Engineer: The target is an Smr/MutS family protein from a Chitinophagaceae bacterium, possibly just one domain: MGKIKIDLHDIYNNSRAIESVLQQAFNDAIAKKIKEIEIIPGKGSGQLKKKVQRFLQRPDIKKQYHRIENDAKNFGRLFVYFKF

The starting nanobody is: QVQLVESGGGLVQAGGSLRLACIASGRTLSDYSVAWFRQAPGKEREFVAAIIWGSGTTYYGESVKGRFTISRDNAKNTVYLQMNRLKPEDTAVYFCAAISDIIYGSGRPADYAFWGQGTQVTVSS

A model of the two together, with the target as the first chain:
């Protein structure tokens, strides 16, 4: 049983690419009933984390997941959990 | 669990081509994200290419983009790395790696759970 990992290190400069990847990951999670998405926003970009947070707060996205956690030991990581 | 065996490495002259194969047993690779990494002597493992299970989306490292192509043959339970226009800088041990997670982006060695033993590629000038 797998999970989804999103590593944004390689696409941090492209807002459309970031949103597209996040949307695809959510679509895959719902379609395949994957309970966890781990988002690794990469080094040095508060802007990157801000873009991810904005996506997660969209009303159509927010109703799809159960909760979000930040990794207390790794500030750069976000975990999204689904309830199916 | 999945076992991975790389093949197709060898000695090739600069400008030449080589095709690596990552052959899996134990599980079907169609349920796995698969990546190639390489390691030159004295260096850390470098991401080369990946193919995501499900979508088949591919990602490439900047140093190989446009020259290398990753592909999957599910009938043969094999992932290929076609390497064109090889340079001496491509000399390394190439490793196949897999995980049942969906990994968007380049990924890192730590993201992968299953590894082959590697195959040597040597590009002479």
């Amino acid at each position: 049983m797998g999970k989804i990992k999103i590593d944004l290190h390689d696409i941090y400069n492209n807002s459309r690419a970031i949103e597209s990847v996040l949307q695809q990951a959510f679509n895959d999670a719902i379609a395949k009933k994957i309970k966890e998405i781990e988002i690794i926003p990469g080094k040095g970009s508060g802007q990157l984390k801000k873009k991810v947070q904005r996506f997660l707060q969209r009303p159509d996205i927010k109703k799809q997941y159960h909760r979000i956690e930040n990794d207390a030991k790794n500030f750069g990581r976000l975990f999204v959990y689904f309830k199916f | 669990q999945v076992q991975l065996v790389e093949s197709g490495g060898g000695l090739v002259q600069a400008g030449g081509s080589l095709r690596l194969a990552c052959i899996a047993s134990g599980r079907t690779l169609s349920d796995y994200s698969v990546a190639w990494f390489r390691q030159a002597p004295g260096k850390e493992r470098e991401f080369v290419a990946a193919i995501i299970w499900g979508s088949g989306t591919t990602y490439y490292g900047e140093s190989v983009k446009g020259r290398f192509t990753i592909s999957r043959d599910n009938a043969k339970n094999t992932v290929y790395l076609q390497m064109n226009r090889l340079k001496p800088e491509d000399t390394a041990v190439y490793f196949c790696a897999a995980i049942s997670d969906i990994i968007y982006g380049s990924g890192r060695p730590a993201d992968y759970a299953f590894w082959g033993q590697g195959t040597q590629v040597t590009v002479s000038s």

How does it sit?

Analyst: Every structure and binding effect here is computed, and none is measured. Numbering each chain sequentially, the binder's CDR3 runs along a target strand, with I102 and Y104 making backbone hydrogen bonds to target K3, K5 and D7. Binder D101 and D111 form salt bridges with target K5, and R108 with target D7.

Engineer: What does D101H+I102V do in CDR3?

Analyst: Besides its salt bridge, D101 hydrogen-bonds to the target's K3 backbone, while I102 rests against target I4 and D28. The mutant ranks worse and cannot be placed reliably. Losing the negative charge or trimming the hydrophobic side chain could be responsible.

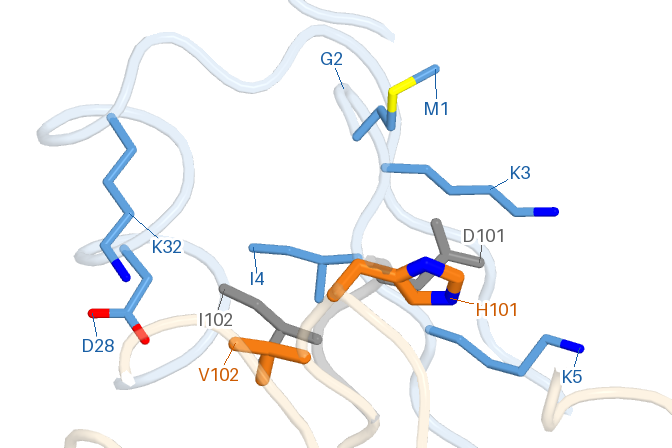
D101H+I102V near target K3, I4 and K5, with old side chains gray, new ones orange and target residues blue. Dashes in these pictures mark polar contacts in a single prediction; the text counts only contacts that most of the models share.

Engineer: And W53L+S100R?

Analyst: W53, in CDR2, leans on target K32, and S100, in CDR3, grazes target G2. The pair is predicted to improve binding and becomes the reference. L53 lies against target M1, which R100 also brushes. A snugger fit at the target's N-terminus may help, though neither edit is isolated.

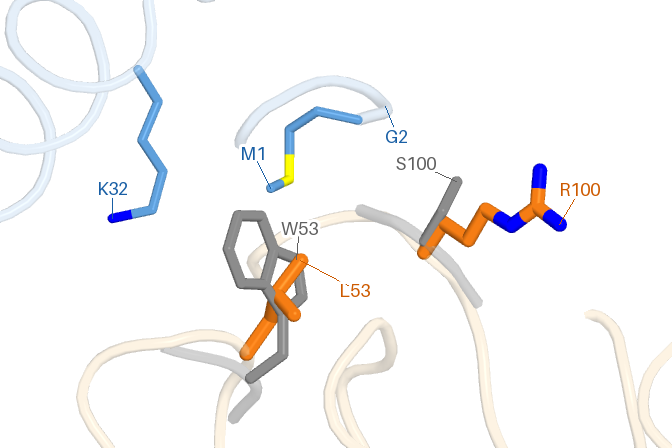
W53L+S100R with target M1, G2 and K32.

Engineer: How about L53S+I102Q?

Analyst: Both old residues now touch target M1, and I102 also covers I4. This is a far poorer predicted binder, with no dependable pose. Polar replacements probably suit that hydrophobic patch badly.

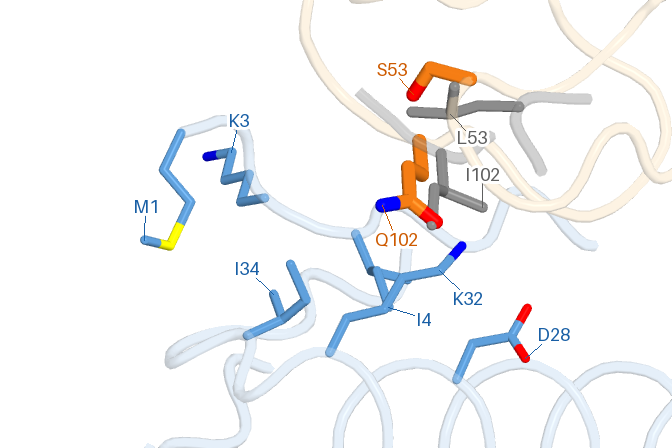
L53S+I102Q around target M1 and I4.

Engineer: What about I103N+D111S, both in CDR3?

Analyst: I103 lies along target K5, and D111 pairs with its charge. The mutant ranks far worse, and its placement is uncertain. The lysine plausibly loses both a nonpolar neighbor for its stem and a partner for its tip.

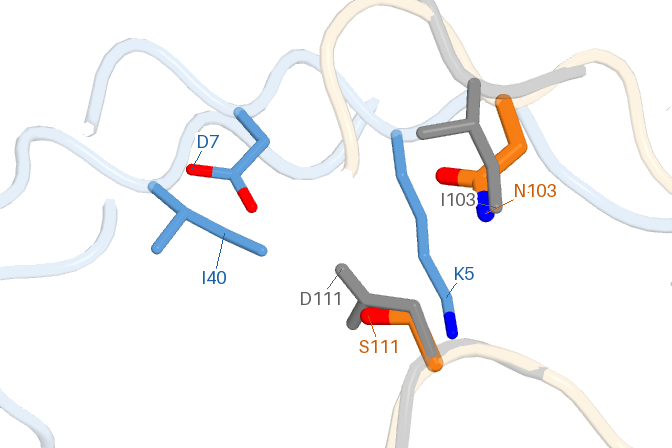
I103N+D111S laid onto the earlier design's pose, near target K5 and D7.

Engineer: Y59I+D101W?

Analyst: Y59, in CDR2, skims target V21, while D101 holds target K3 and K5. These edits are predicted to impair binding severely, leaving no trustworthy pose. Tryptophan is bulky and cannot form the salt bridge, which may matter more than losing Y59's faint contact.

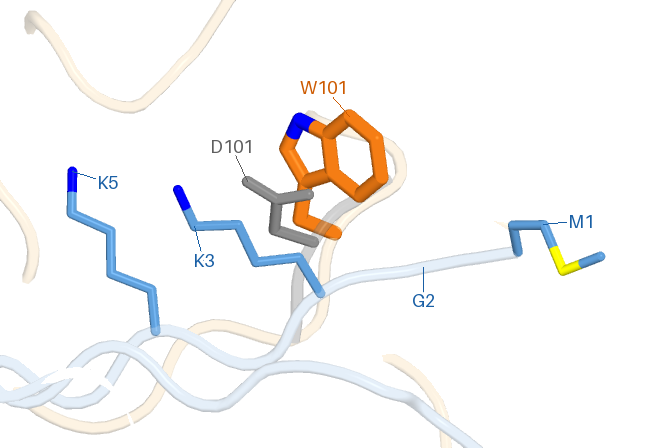
D101W beside target K3 and K5.

Engineer: How does I102L+D111P fare?

Analyst: I102 sits against target M1 and I4, and D111 bridges to K5. Together the edits are predicted to be very harmful, and the pose is unresolved. Leucine stays hydrophobic but branches differently, while proline removes a charge and constrains the backbone. Either could unsettle the loop.

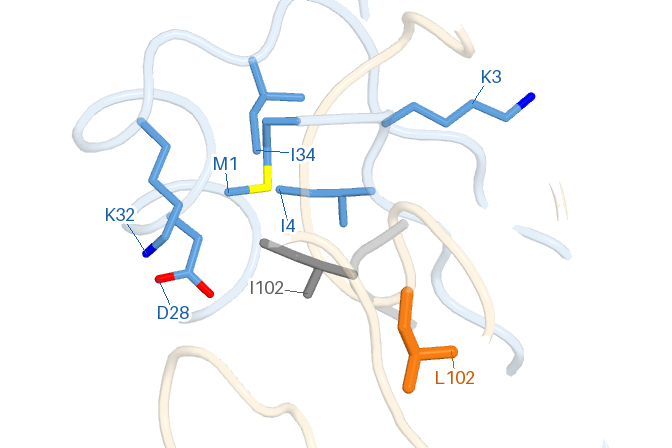
I102L laid onto the earlier design's pose, near target M1 and I4.

Engineer: What happens with Y104V+R108K?

Analyst: Y104 nestles among target I4, I6, V21, Q24 and A25 and hydrogen-bonds to D28, while R108 pairs with target D7. The mutant ranks worse, without a credible placement. Lysine keeps the charge, but valine can neither fill that space between strand and helix nor bond to D28, so it is the likelier cause.

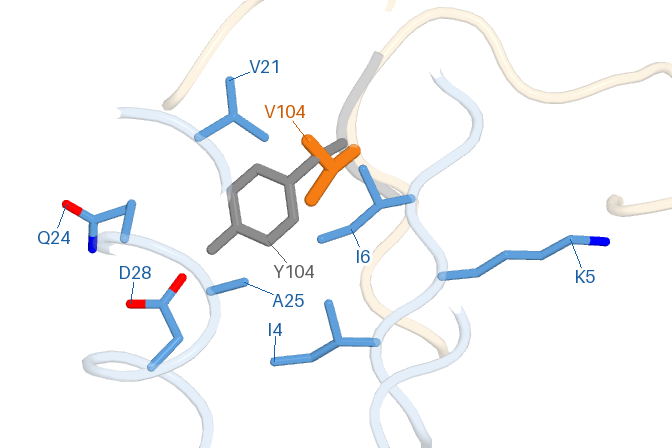
Y104V among target I4, I6, V21, Q24, A25 and D28.

Engineer: And S106T+R108G?

Analyst: S106, in CDR3, hydrogen-bonds to target D10, and R108 bridges to D7, though close to the target's positive R77. This is a poorer predicted binder with an uncertain pose. Glycine gives up the salt bridge, and threonine's extra methyl might crowd the loop.

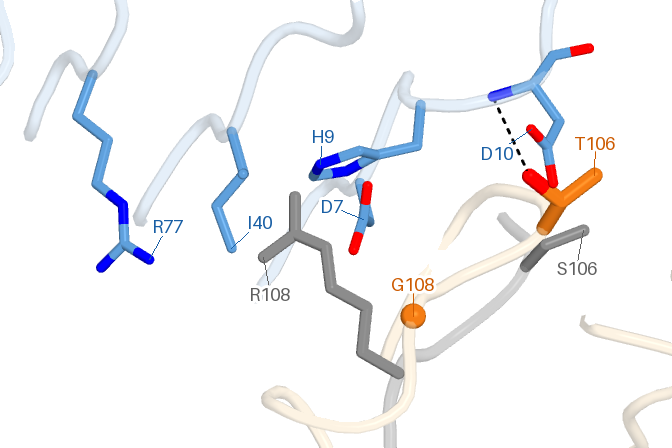
S106T+R108G near target D7, D10 and R77.

Engineer: What about I102Y+Y112N?

Analyst: I102 covers target M1 and I4, whereas Y112, in CDR3, has no lasting target contact. The mutant ranks much worse and finds no reliable pose. The ring may fit poorly at 102, or Y112 may support the loop from within.

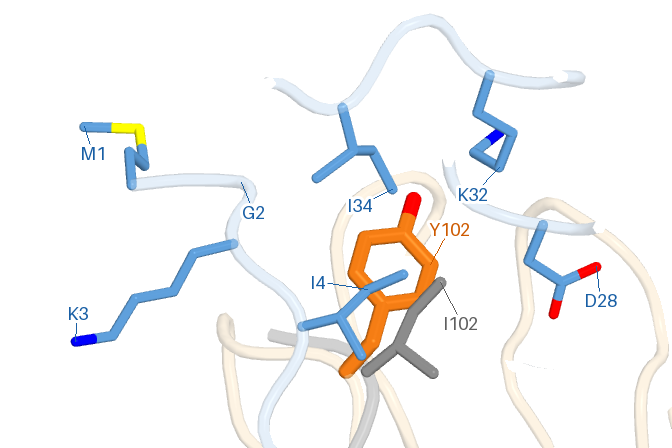
I102Y near target M1, I4 and K32.

Engineer: I99T+G105R, both in CDR3?

Analyst: I99 only brushes target K5, and G105 lightly meets target D7 and I11. This is a far better predicted binder and the new reference. R105 lies against D7 and I11 and forms a salt bridge with target D10, while T99 makes no persistent contact. Arginine seems suited to this acidic patch, but threonine could be helping by reshaping the loop's base.

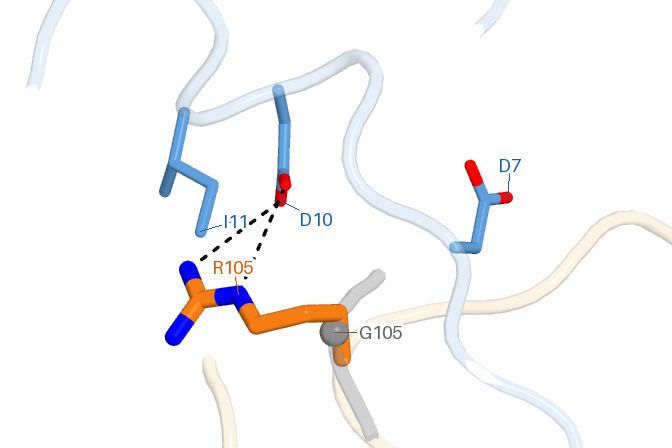
G105R with target D7, D10 and I11.

Engineer: What does T57S+R105G do?

Analyst: T57, in CDR2, grazes target Q24, and R105 holds the contacts just described. The pair is predicted to impair binding. S57 loses touch with the target and G105 only skims D7, although binder S106 gains hydrogen bonds to target H9 and D10. The cost could come from either edit.

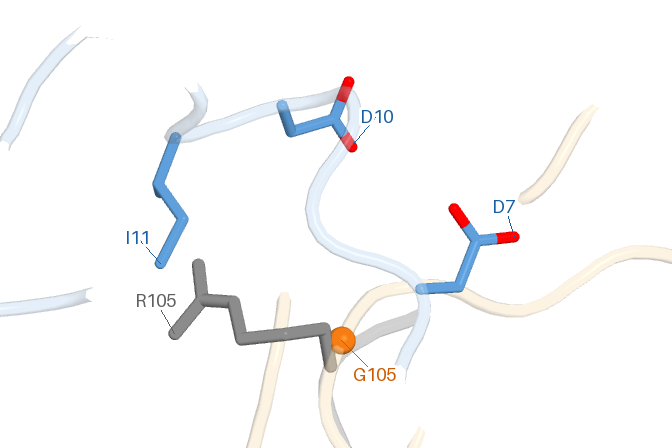
R105G beside target D7, D10 and I11.

Engineer: And D101Y+R108Y?

Analyst: D101 still engages target K3 and K5. In this reference, R108 sits near target R77 without its salt bridge. The mutant ranks far worse and cannot be placed with confidence. Losing D101's charge is a plausible reason, consistent with the histidine and tryptophan mutants.

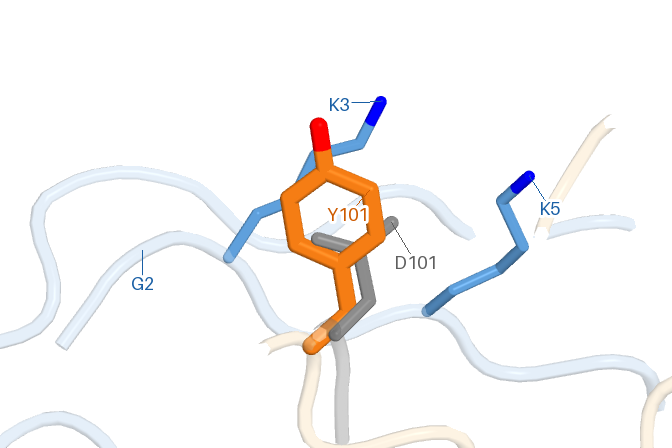
D101Y near target G2, K3 and K5.

Engineer: How about T57D+R100Y?

Analyst: T57 lightly touches target Q24, and R100 now rests on target G2. The combination is predicted to be very harmful. D57 gains a hydrogen bond to Q24, but Y100 only grazes G2, and binder D111 no longer presses against target K5. Looser packing along the strand may outweigh the new bond.

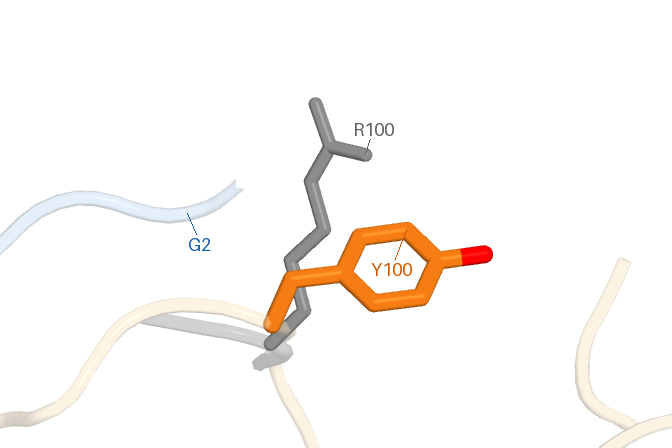
R100Y next to target G2.

Engineer: T57S+R108K?

Analyst: T57 has its light contact with target Q24, and R108 neighbors target R77. This mutant is a poorer predicted binder. S57 still brushes Q24 and K108 skims target D7, so the contacts offer little explanation.

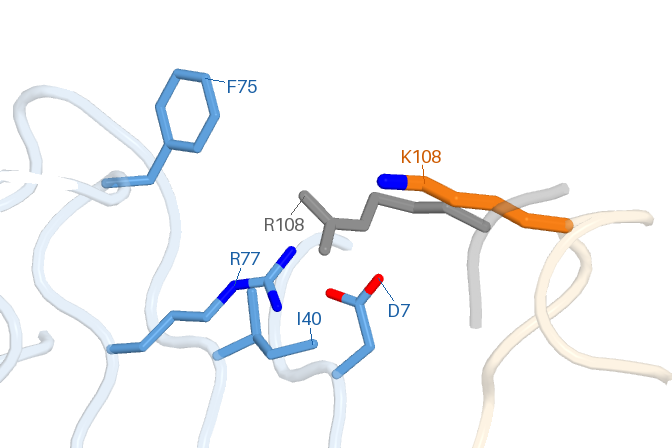
R108K near target D7 and R77.

Engineer: What about I102G+R108Y?

Analyst: I102 bonds through its backbone to target K3 and K5 and covers I4, while R108 remains near target R77. The mutant ranks far worse. G102 keeps the backbone bonds but loses I4, and Y108 has no stable contact. The pose shifts, breaking D101's salt bridge and R105's packing against target D7. Backbone pairing alone seems insufficient to hold the loop in position.

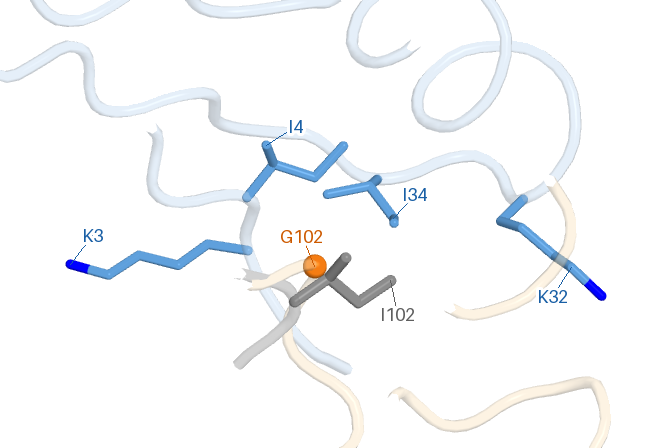
I102G with target K3 and I4.

Engineer: And R105G+P109A?

Analyst: R105 touches target D7 and I11 and pairs with D10, while P109, in CDR3, makes no steady contact. These edits are predicted to be helpful and give the new reference. G105 just brushes target D7, L8 and I11, and A109 stays clear. Removing proline may let the loop settle differently, though that is an inference. R105G ranks worse alongside T57S and better here, so its partner edit matters, and the D10 salt bridge appears dispensable.

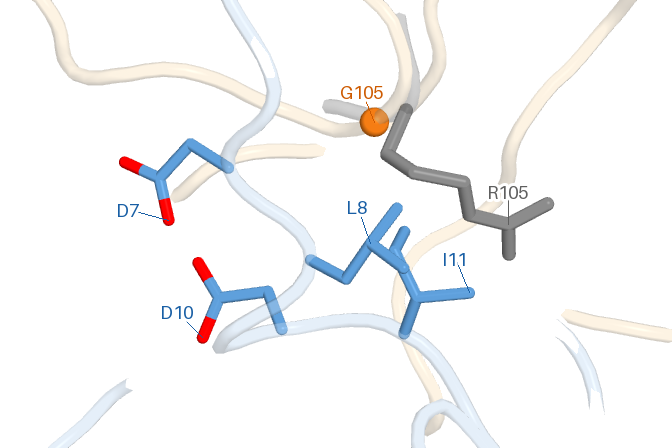
R105G near target D7, L8, D10 and I11.

Engineer: Which design is best overall?

Analyst: That last one, carrying W53L+I99T+S100R+P109A, with glycine restored at 105: QVQLVESGGGLVQAGGSLRLACIASGRTLSDYSVAWFRQAPGKEREFVAAIILGSGTTYYGESVKGRFTISRDNAKNTVYLQMNRLKPEDTAVYFCAATRDIIYGSGRAADYAFWGQGTQVTVSS

It ranks far better than the start, with moderate confidence in the predicted interface. Binder S106 now hydrogen-bonds to target D7 and H9, and R108 bridges to D7 and bonds to H9. Binder Y59 rests on target I11, and framework E62 on target Y12.

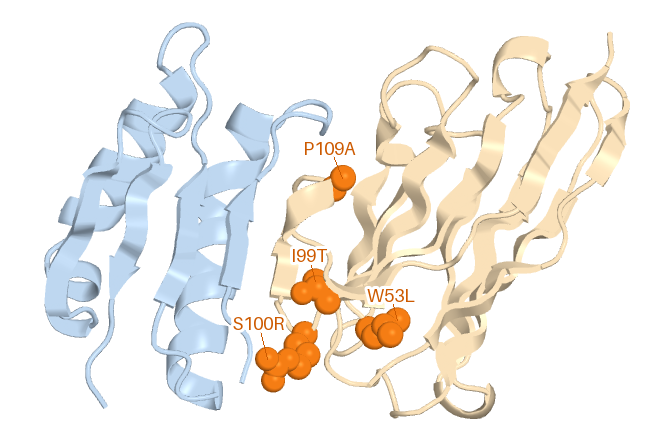
The final complex, with the target pale blue, the binder pale orange and side chains differing from the start as orange spheres.

Engineer: So what does this target want from a binder?

Analyst: The predictions favor a CDR3 that pairs its backbone with target K3, K5 and D7 through binder positions 102, 104 and 106. They favor isoleucine at 102 against target I4, and tyrosine at 104, filling the space between strand and helix and bonding to D28. Aspartates at 101 and 111 suit target K5, while serine at 106 and arginine at 108 suit D7 and H9. Position 105 accepts glycine or arginine, depending on context.

They disfavor removing those aspartates, shrinking Y104, or replacing I102 or R108, even with similar residues. Since every mutant carries two edits, these preferences are inferred from pairs, and an added hydrogen bond or salt bridge is no guarantee of better predicted binding.